Nanobody design against a Vibrionaceae FIST C-domain protein

The target is a FIST C-domain domain-containing protein from Vibrionaceae, and the sequence here may be only one domain of it. FIST domains are generally described as sensory modules in bacterial signalling proteins.

Target sequence: MFEPIEIDMDELLLAISLPELDSVPNGTFIPLGDIWGSPLQDSNFDALFVSGLFPEQSEKLVQVCAGKGLELVHFENPSNDLAAIHDVVLNLADKLFSDEMPNNIDIADIRNLNQSSDFLFAFNSKSSALDFMTAQEIGVIVGGVYLAHGGAELDEYEAVNKELTNHISEYGFLCSSFYGLGRSECTILLGVKG

The site combines a helical stretch around P55, E56 and E59, strands carrying H74, E76, D118, F119 and F121, and loops that include L53, F54, I138 and G194. It is part greasy and part polar, with acidic side chains among the hydrophobic ones.

The binder is a nanobody, a single antibody domain that makes contact mainly through three loops, CDR1, CDR2 and CDR3. Residues are numbered sequentially along each chain, not by an antibody scheme.

Starting binder: QVQLQESGGGLVQAGGSLRLSCAASGQTRLIEYMGWFRQAPGKEREFVALIKRFGGSPYYADSVQGRFTISRDNAETTVYLQMNSLKPEDTAVYYCAAARGLNSSSAEDLYYWGQGTQVTVSS

Predicted complex (target, then binder):
Amino acid sequence: MFEPIEIDMDELLLAISLPELDSVPNGTFIPLGDIWGSPLQDSNFDALFVSGLFPEQSEKLVQVCAGKGLELVHFENPSNDLAAIHDVVLNLADKLFSDEMPNNIDIADIRNLNQSSDFLFAFNSKSSALDFMTAQEIGVIVGGVYLAHGGAELDEYEAVNKELTNHISEYGFLCSSFYGLGRSECTILLGVKG
Amino acid sequence: QVQLQESGGGLVQAGGSLRLSCAASGQTRLIEYMGWFRQAPGKEREFVALIKRFGGSPYYADSVQGRFTISRDNAETTVYLQMNSLKPEDTAVYYCAAARGLNSSSAEDLYYWGQGTQVTVSS
Repeated sequence: MFEPIEIDMDELLLAISLPELDSVPNGTFIPLGDIWGSPLQDSNFDALFVSGLFPEQSEKLVQVCAGKGLELVHFENPSNDLAAIHDVVLNLADKLFSDEMPNNIDIADIRNLNQSSDFLFAFNSKSSALDFMTAQEIGVIVGGVYLAHGGAELDEYEAVNKELTNHISEYGFLCSSFYGLGRSECTILLGVKG
Repeated sequence: QVQLQESGGGLVQAGGSLRLSCAASGQTRLIEYMGWFRQAPGKEREFVALIKRFGGSPYYADSVQGRFTISRDNAETTVYLQMNSLKPEDTAVYYCAAARGLNSSSAEDLYYWGQGTQVTVSS
């Protein structure tokens, strides 16, 4: 009478839509021009990682995603640095699909950060994140994700964690891990509430 | 939460210029874009120009490209619309608009609107 319990085959179904890109190593790439159509309408993605939308496009997308229970995660960079956005989105996606230990970050951490934030800012270097965090006009940093890459030593990992935590609000959180094959210096995602 | 106040509208002859200002107050850190829409009598509100808070080039409607310039104050959330070579068809109520960040909520309106300022271009 009982069906066999499925082995925990939690397969992340992640859609990625970024400008000036035509494929991704992990997840499902959807060109920005196609996100209004069948790929999202006919699919049960857990999340959509997106950047490069204008406000009018954003309004429509929010409605579609809300109707499907799809987590819409929009990535920004304060200088409109598309390379930083690409690196962070791809590094996060690759980490989420990776077996590399420690395996202590999952889509729920991204979802929690996203739902706590008005903006998500992506940085591919410590210095760019630090410049942003010390700016007068940013609002409250409510949390972040930090991936140290293969070139980082333990001292650097600990120093970056401390520096990020010092700028995150008292009730905020930081999810930190490693991704050895990460693009650029590091991966930092910061959630800001206005 | 965000209040927008326009100024600078008025009556001007064709070929003339006007400069509109829009000051934002309240929770201005929510704003990702600011800009201008307009509505002529009997017509739908139409896009004029937008500028992104975090970098990037301004965006313009085709009908105003090359004649209108949007800019913003680096230190404040104030935007300006310099309108040159005005034509009678530019006559409309001009609304300041602010669009909030995409992540902030699926349940809230994405736009905040000003009360509007009248621009009348006589021939």

In the starting model, binder Y33, L50, A99 and Y111 all rest on target P55. Binder L102 sits against target L53, S58 and H74, while N103 hydrogen-bonds to target H74 and N114. Binder K52 pairs with target E76, and binder E32 lies close to that same acid.

Structures and binding effects alike are computed, not measured: each verdict reflects how a structure prediction model rates the modelled interface. Each step tests its replacements on the incumbent, the best design so far.

1. Step 1 is R29K, in CDR1. R29K is evaluated for its effect on binding to the target, and the predicted call is unfavorable. R29 lies against target G194 in the incumbent; with K29 the model offers no placement to trust. Charge is conserved, so the likelier issue is the loss of arginine's broad, flat end group. The incumbent stays.

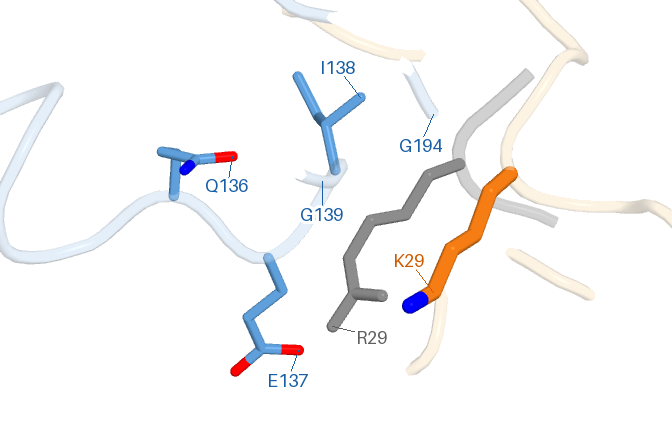
R29K in close-up, with the old side chain gray, the new one orange and target residues Q136, E137, I138, G139 and G194 blue. Each close-up shows one of several predicted models, with close polar atoms joined by dashes; some don't hold up in repeat predictions, and the text doesn't count them.

2. Step 2 pairs K52R in CDR2 with N103S in CDR3. Versus the incumbent, the double variant is predicted to bind far worse. K52 forms a salt bridge with target E76, and the N103 side chain hydrogen-bonds to the backbone of target H74 and to target N114. Neither new residue is placed reliably. Serine is shorter than asparagine and may not span both partners, but the pair leaves the blame unassigned. The incumbent stays.

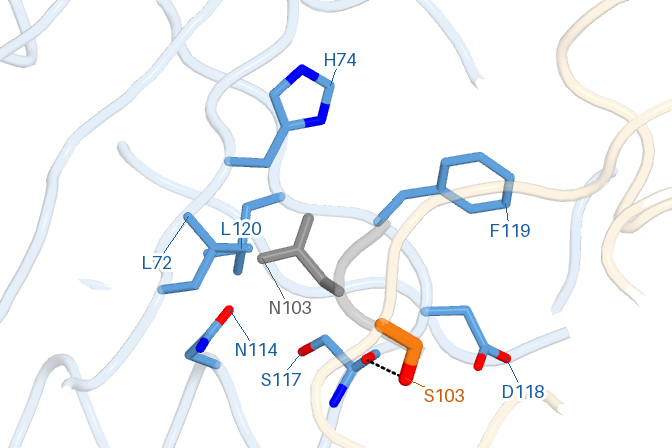
N103S in close-up, with target residues L72, H74, N114, S117, D118, F119 and L120.

3. Step 3 pairs Y33V in CDR1 with L102Y in CDR3. For this variant, the predicted binding affinity declines sharply. Y33 rests on target P55, and L102 fits against target L53, S58 and H74; both replacements lose a dependable position. Valine is much smaller than tyrosine, and tyrosine much bulkier than leucine, so a poor fit at either place is plausible. The test cannot separate them, and the design is not carried forward.

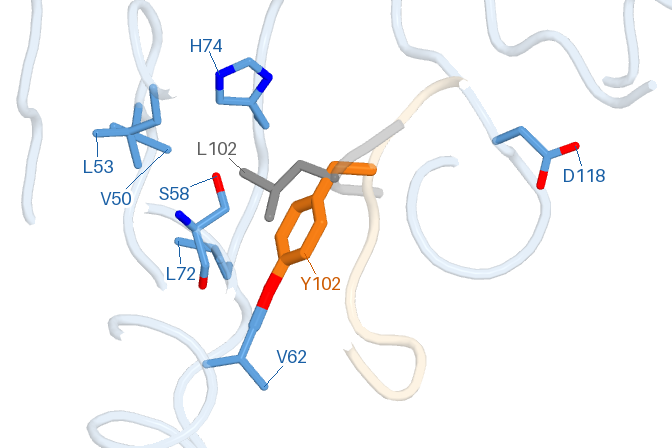
L102Y in close-up, with target residues V50, L53, S58, V62, L72, H74 and D118.

4. Step 4 pairs Y33W in CDR1 with Y111A in CDR3. Swapping in both is predicted to leave a weaker binder of the target. Both tyrosines lean on target P55, and neither W33 nor A111 has a pose the model is sure of. Alanine removes the whole aromatic ring at 111, which probably costs packing, though the share due to Y33W is unknown. The incumbent stays.

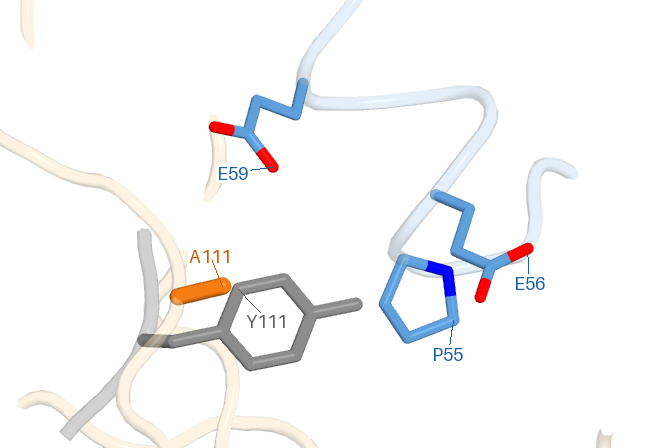
Y111A in close-up, with target residues P55, E56 and E59.

5. Step 5 pairs E32S in CDR1 with S57D in CDR2. Under these replacements, the predicted affinity of the binder moves upward. E32 sits near target E76, acid beside acid; S32 hydrogen-bonds to E76 instead. Relief of that repulsion is a reasonable inference, but D57, like S57, has no steady target contact, and the two are not tested apart. The pose also shifts: binder Q27 reaches target E137 and G194, R29 moves from G194 to A135, and the K52 salt bridge disappears. This design becomes the incumbent.

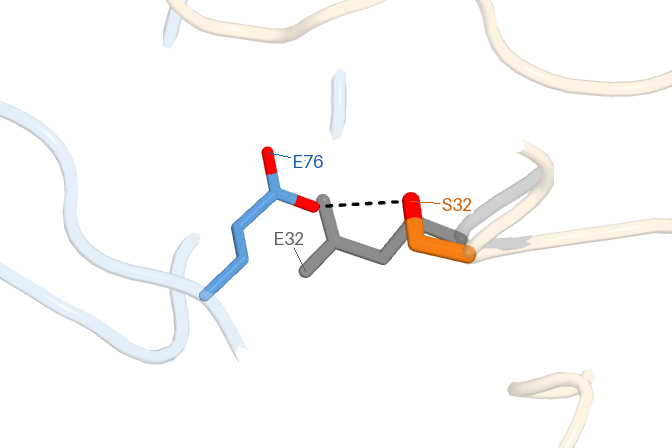
E32S in close-up, the old binder laid onto the new pose, with target residue E76.

6. Step 6 is Y33L, in CDR1. The predicted interface for Y33L against the target is likely far worse than the incumbent's. In the shifted pose, the Y33 side chain hydrogen-bonds to the backbone of target L53 and packs against target F54 and P55. L33 has no trustworthy placement. Leucine is greasy but has neither ring nor hydroxyl, so it cannot replace that combination. The incumbent stays.

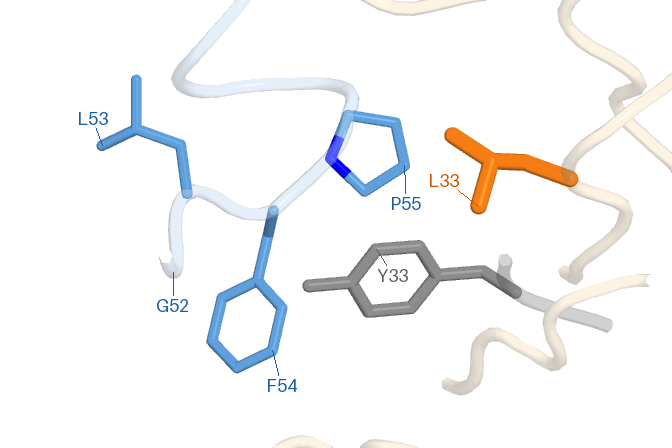
Y33L in close-up, with target residues G52, L53, F54 and P55.

7. Step 7 pairs S104G with A107P, both in CDR3. The pair is evaluated for its effect on binding to the target, and the predicted call is favorable. S104 only grazes target S117 and D118, whereas G104 forms backbone-to-backbone hydrogen bonds with target N114 and S117. Having no side chain, glycine may let the loop come closer. Position 107 has no steady contact before or after, and its share is unresolved. Binder N103 also gains packing on target F119 and L120, while L102 gives up a backbone hydrogen bond to S58. This design is the new incumbent.

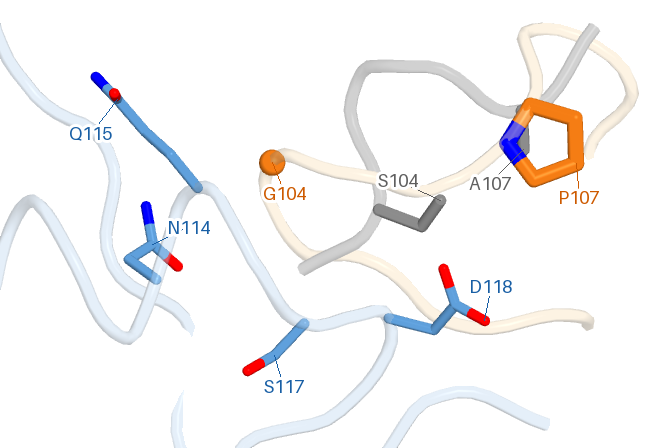
S104G and A107P in close-up, the old binder laid onto the new pose, with target residues N114, Q115, S117 and D118.

8. Step 8 pairs Y33Q in CDR1 with S105R in CDR3. Versus the incumbent, the double variant is predicted to bind worse. Q33 loses the contacts Y33 makes with target L53, F54 and P55. R105 gains a salt bridge with target D118 but also lies near target K193, another positive charge. The pose shifts, and binder Q27 and R29 lose their holds on target E137, G194 and A135. The new salt bridge apparently does not repay these losses, and the incumbent stays.

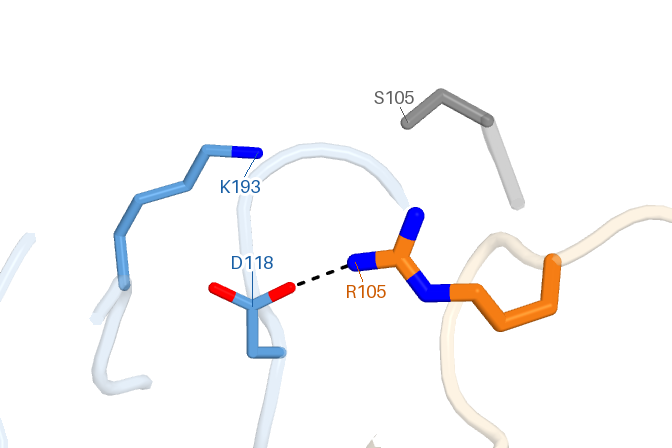
S105R in close-up, the old binder laid onto the new pose, with target residues D118 and K193.

9. Step 9 pairs S32H in CDR1 with G104L in CDR3. For this variant, the predicted binding affinity declines sharply. H32 has no steady contact where S32 hydrogen-bonds to target E76, and L104 merely brushes target D118 where G104 bonds backbone to backbone with N114 and S117. Both new side chains are larger, which may push the loops out of place. Y33 picks up a hydrogen bond to E76, evidently too little to compensate. The incumbent stays.

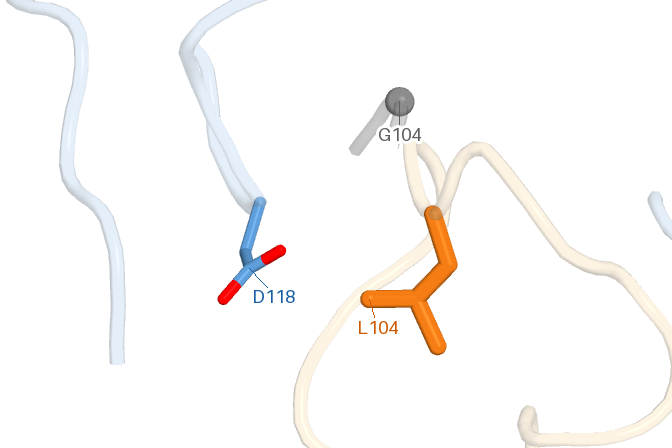
G104L in close-up, the old binder laid onto the new pose, with target residue D118.

10. Step 10 is G101P, in CDR3. Swapping in G101P is predicted to leave a much weaker binder of the target. G101 has only light contact with target D118 and F119, and P101 cannot be placed with confidence. Since so little contact is at stake, the likelier cause is proline's rigid ring restricting a loop that glycine leaves flexible. The incumbent stays.

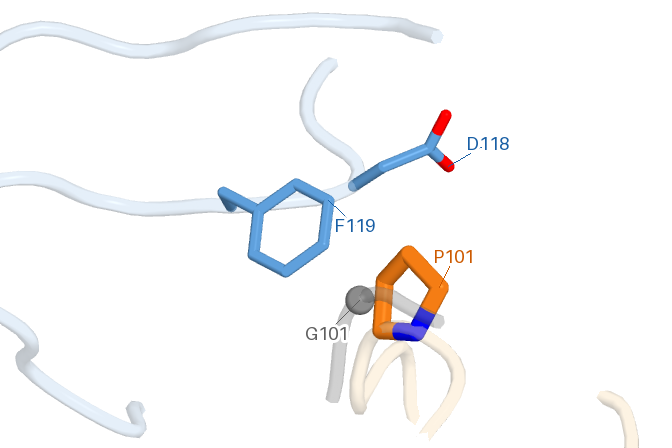
G101P in close-up, with target residues D118 and F119.

11. Step 11 pairs G101H with S105A, both in CDR3. Under these replacements, the predicted affinity moves steeply downward. H101 does pack against target D118, more firmly than G101, but the pose shifts: binder Q27 leaves target G194, L30 leaves F132, and S32 loses its hydrogen bond to E76. Position 105 has no steady contact either way. Added bulk at 101 may displace the loop, though the two changes come together. The incumbent stays.

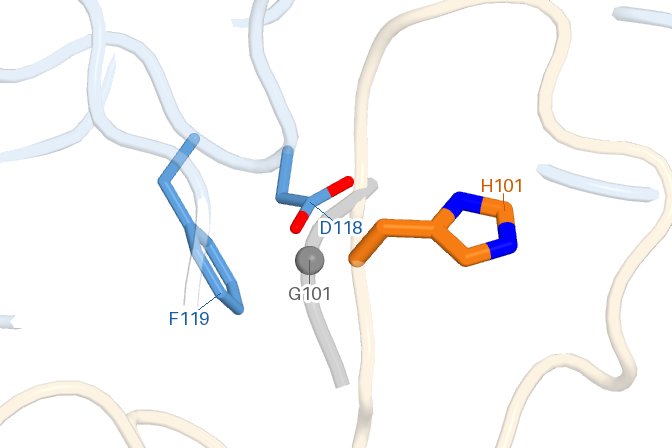
G101H in close-up, with target residues D118 and F119.

12. Step 12 is R100L, in CDR3. The predicted interface for R100L against the target is likely far worse than the incumbent's. R100 makes only slight contact with target F119, and L100 has no reliable pose. The replacement removes a positive charge, but the listed contacts do not explain so large a drop. The incumbent stays.

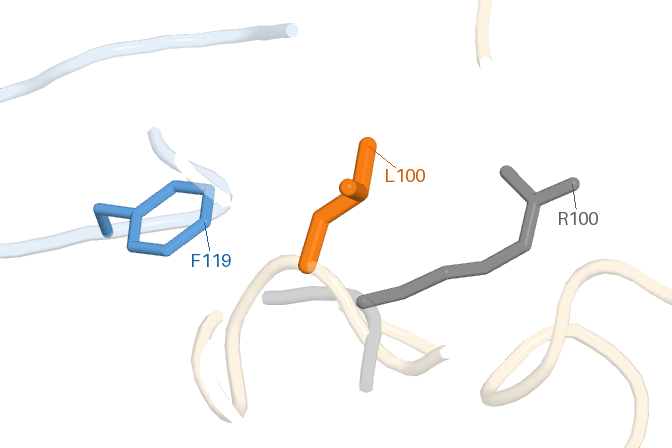
R100L in close-up, with target residue F119.

13. Step 13 is L30F, in CDR1. L30F is evaluated for its effect on binding to the target, and the predicted call is strongly unfavorable. L30 nestles among target F119, F121, F132, I138 and V192, a thoroughly greasy setting. Phenylalanine is greasy too, so size is the likelier problem: its ring may be too large for the space leucine fills. F30 has no dependable placement, and the incumbent stays.

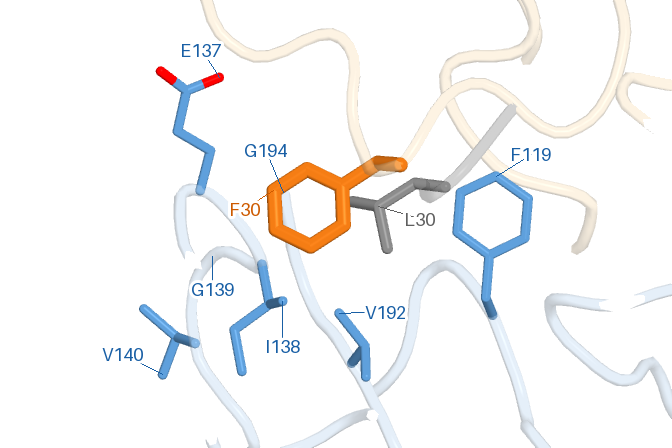
L30F in close-up, with target residues F119, E137, I138, G139, V140, V192 and G194.

14. Step 14 is R53Q, in CDR2. Versus the incumbent, R53Q is predicted to bind better. R53 just grazes target P78, and Q53 has no steady target contact at all. The gain therefore does not come from a new contact at this position; glutamine removes a positive charge, but the contacts do not show why that helps. As a lone replacement, it does earn the credit, and its design becomes the incumbent.

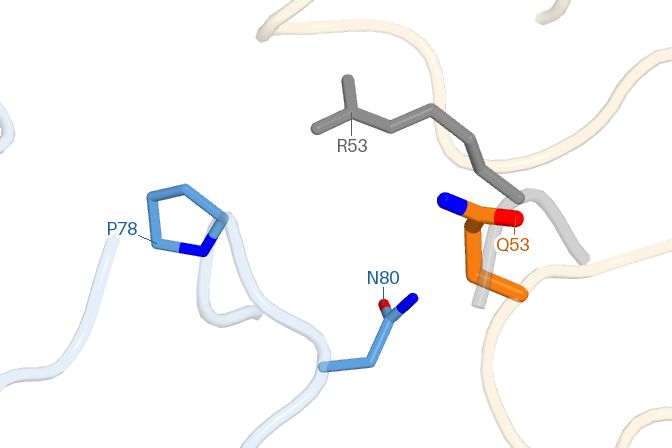
R53Q in close-up, with target residues P78 and N80.

15. Step 15 is G101P again, now on the design carrying Q53. For the G101P variant, the predicted binding affinity declines sharply. G101 still touches target D118 and F119 only lightly, and P101 again lacks a credible pose. The same inference holds: proline's stiffness probably does not suit this loop, with or without R53. The incumbent stays.

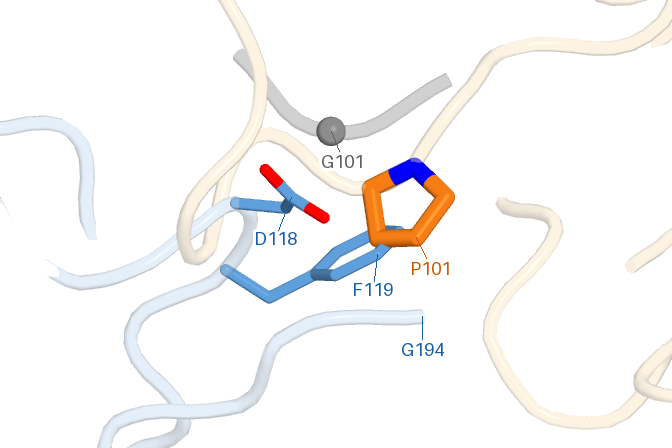
G101P in close-up, the variant laid onto the earlier design's pose, with target residues D118, F119 and G194.

The overall best is the design from step 14, carrying E32S, S57D, S104G, A107P and R53Q. It is predicted to bind far better than the starting design, with a confidently modelled interface.

Final binder: QVQLQESGGGLVQAGGSLRLSCAASGQTRLISYMGWFRQAPGKEREFVALIKQFGGDPYYADSVQGRFTISRDNAETTVYLQMNSLKPEDTAVYYCAAARGLNGSSPEDLYYWGQGTQVTVSS

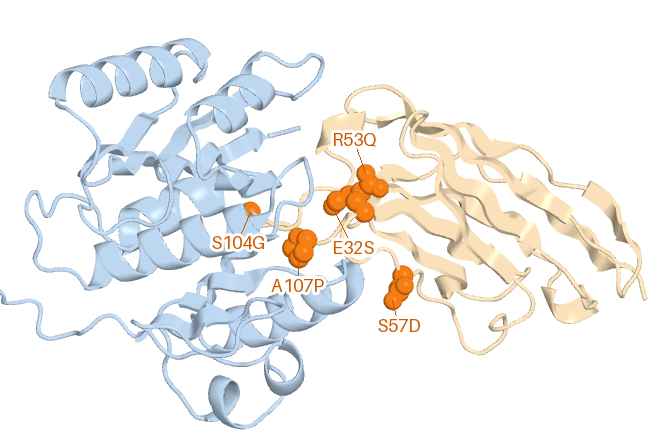
The whole final complex, target pale blue and binder pale orange, with side chains that differ from the start as orange spheres.

What the predictions favor is a binder that combines greasy packing with a few well-placed polar contacts. At 30, leucine suits the hydrophobic pocket around target F119 and I138, and the larger phenylalanine does not. At 33, tyrosine offers a ring for target F54 and P55 and a hydroxyl for the L53 backbone; every design with V, W, L or Q there falls, though only leucine is tested alone. Y111 and L102 also supply packing around P55, and their replacements fare badly only in company.

Near target E76, a small polar residue such as S32 looks better than an acid or a bulky histidine, with the caveat that each comparison includes a second change. The K52 salt bridge to E76 seems dispensable, since the design improves after losing it. N103 is worth keeping for its hydrogen bonds to H74 and N114.

In CDR3, glycine is favored at 101, where proline fails twice and histidine fails alongside another change. Glycine at 104 appears to help the backbone meet N114 and S117. Arginine is preferred over lysine at 29 and over leucine at 100, while glutamine is preferred over arginine at 53, for reasons the contacts leave open. The things to avoid are acids beside E76, extra bulk in tight loop positions, and trading established packing for a single new charge pair.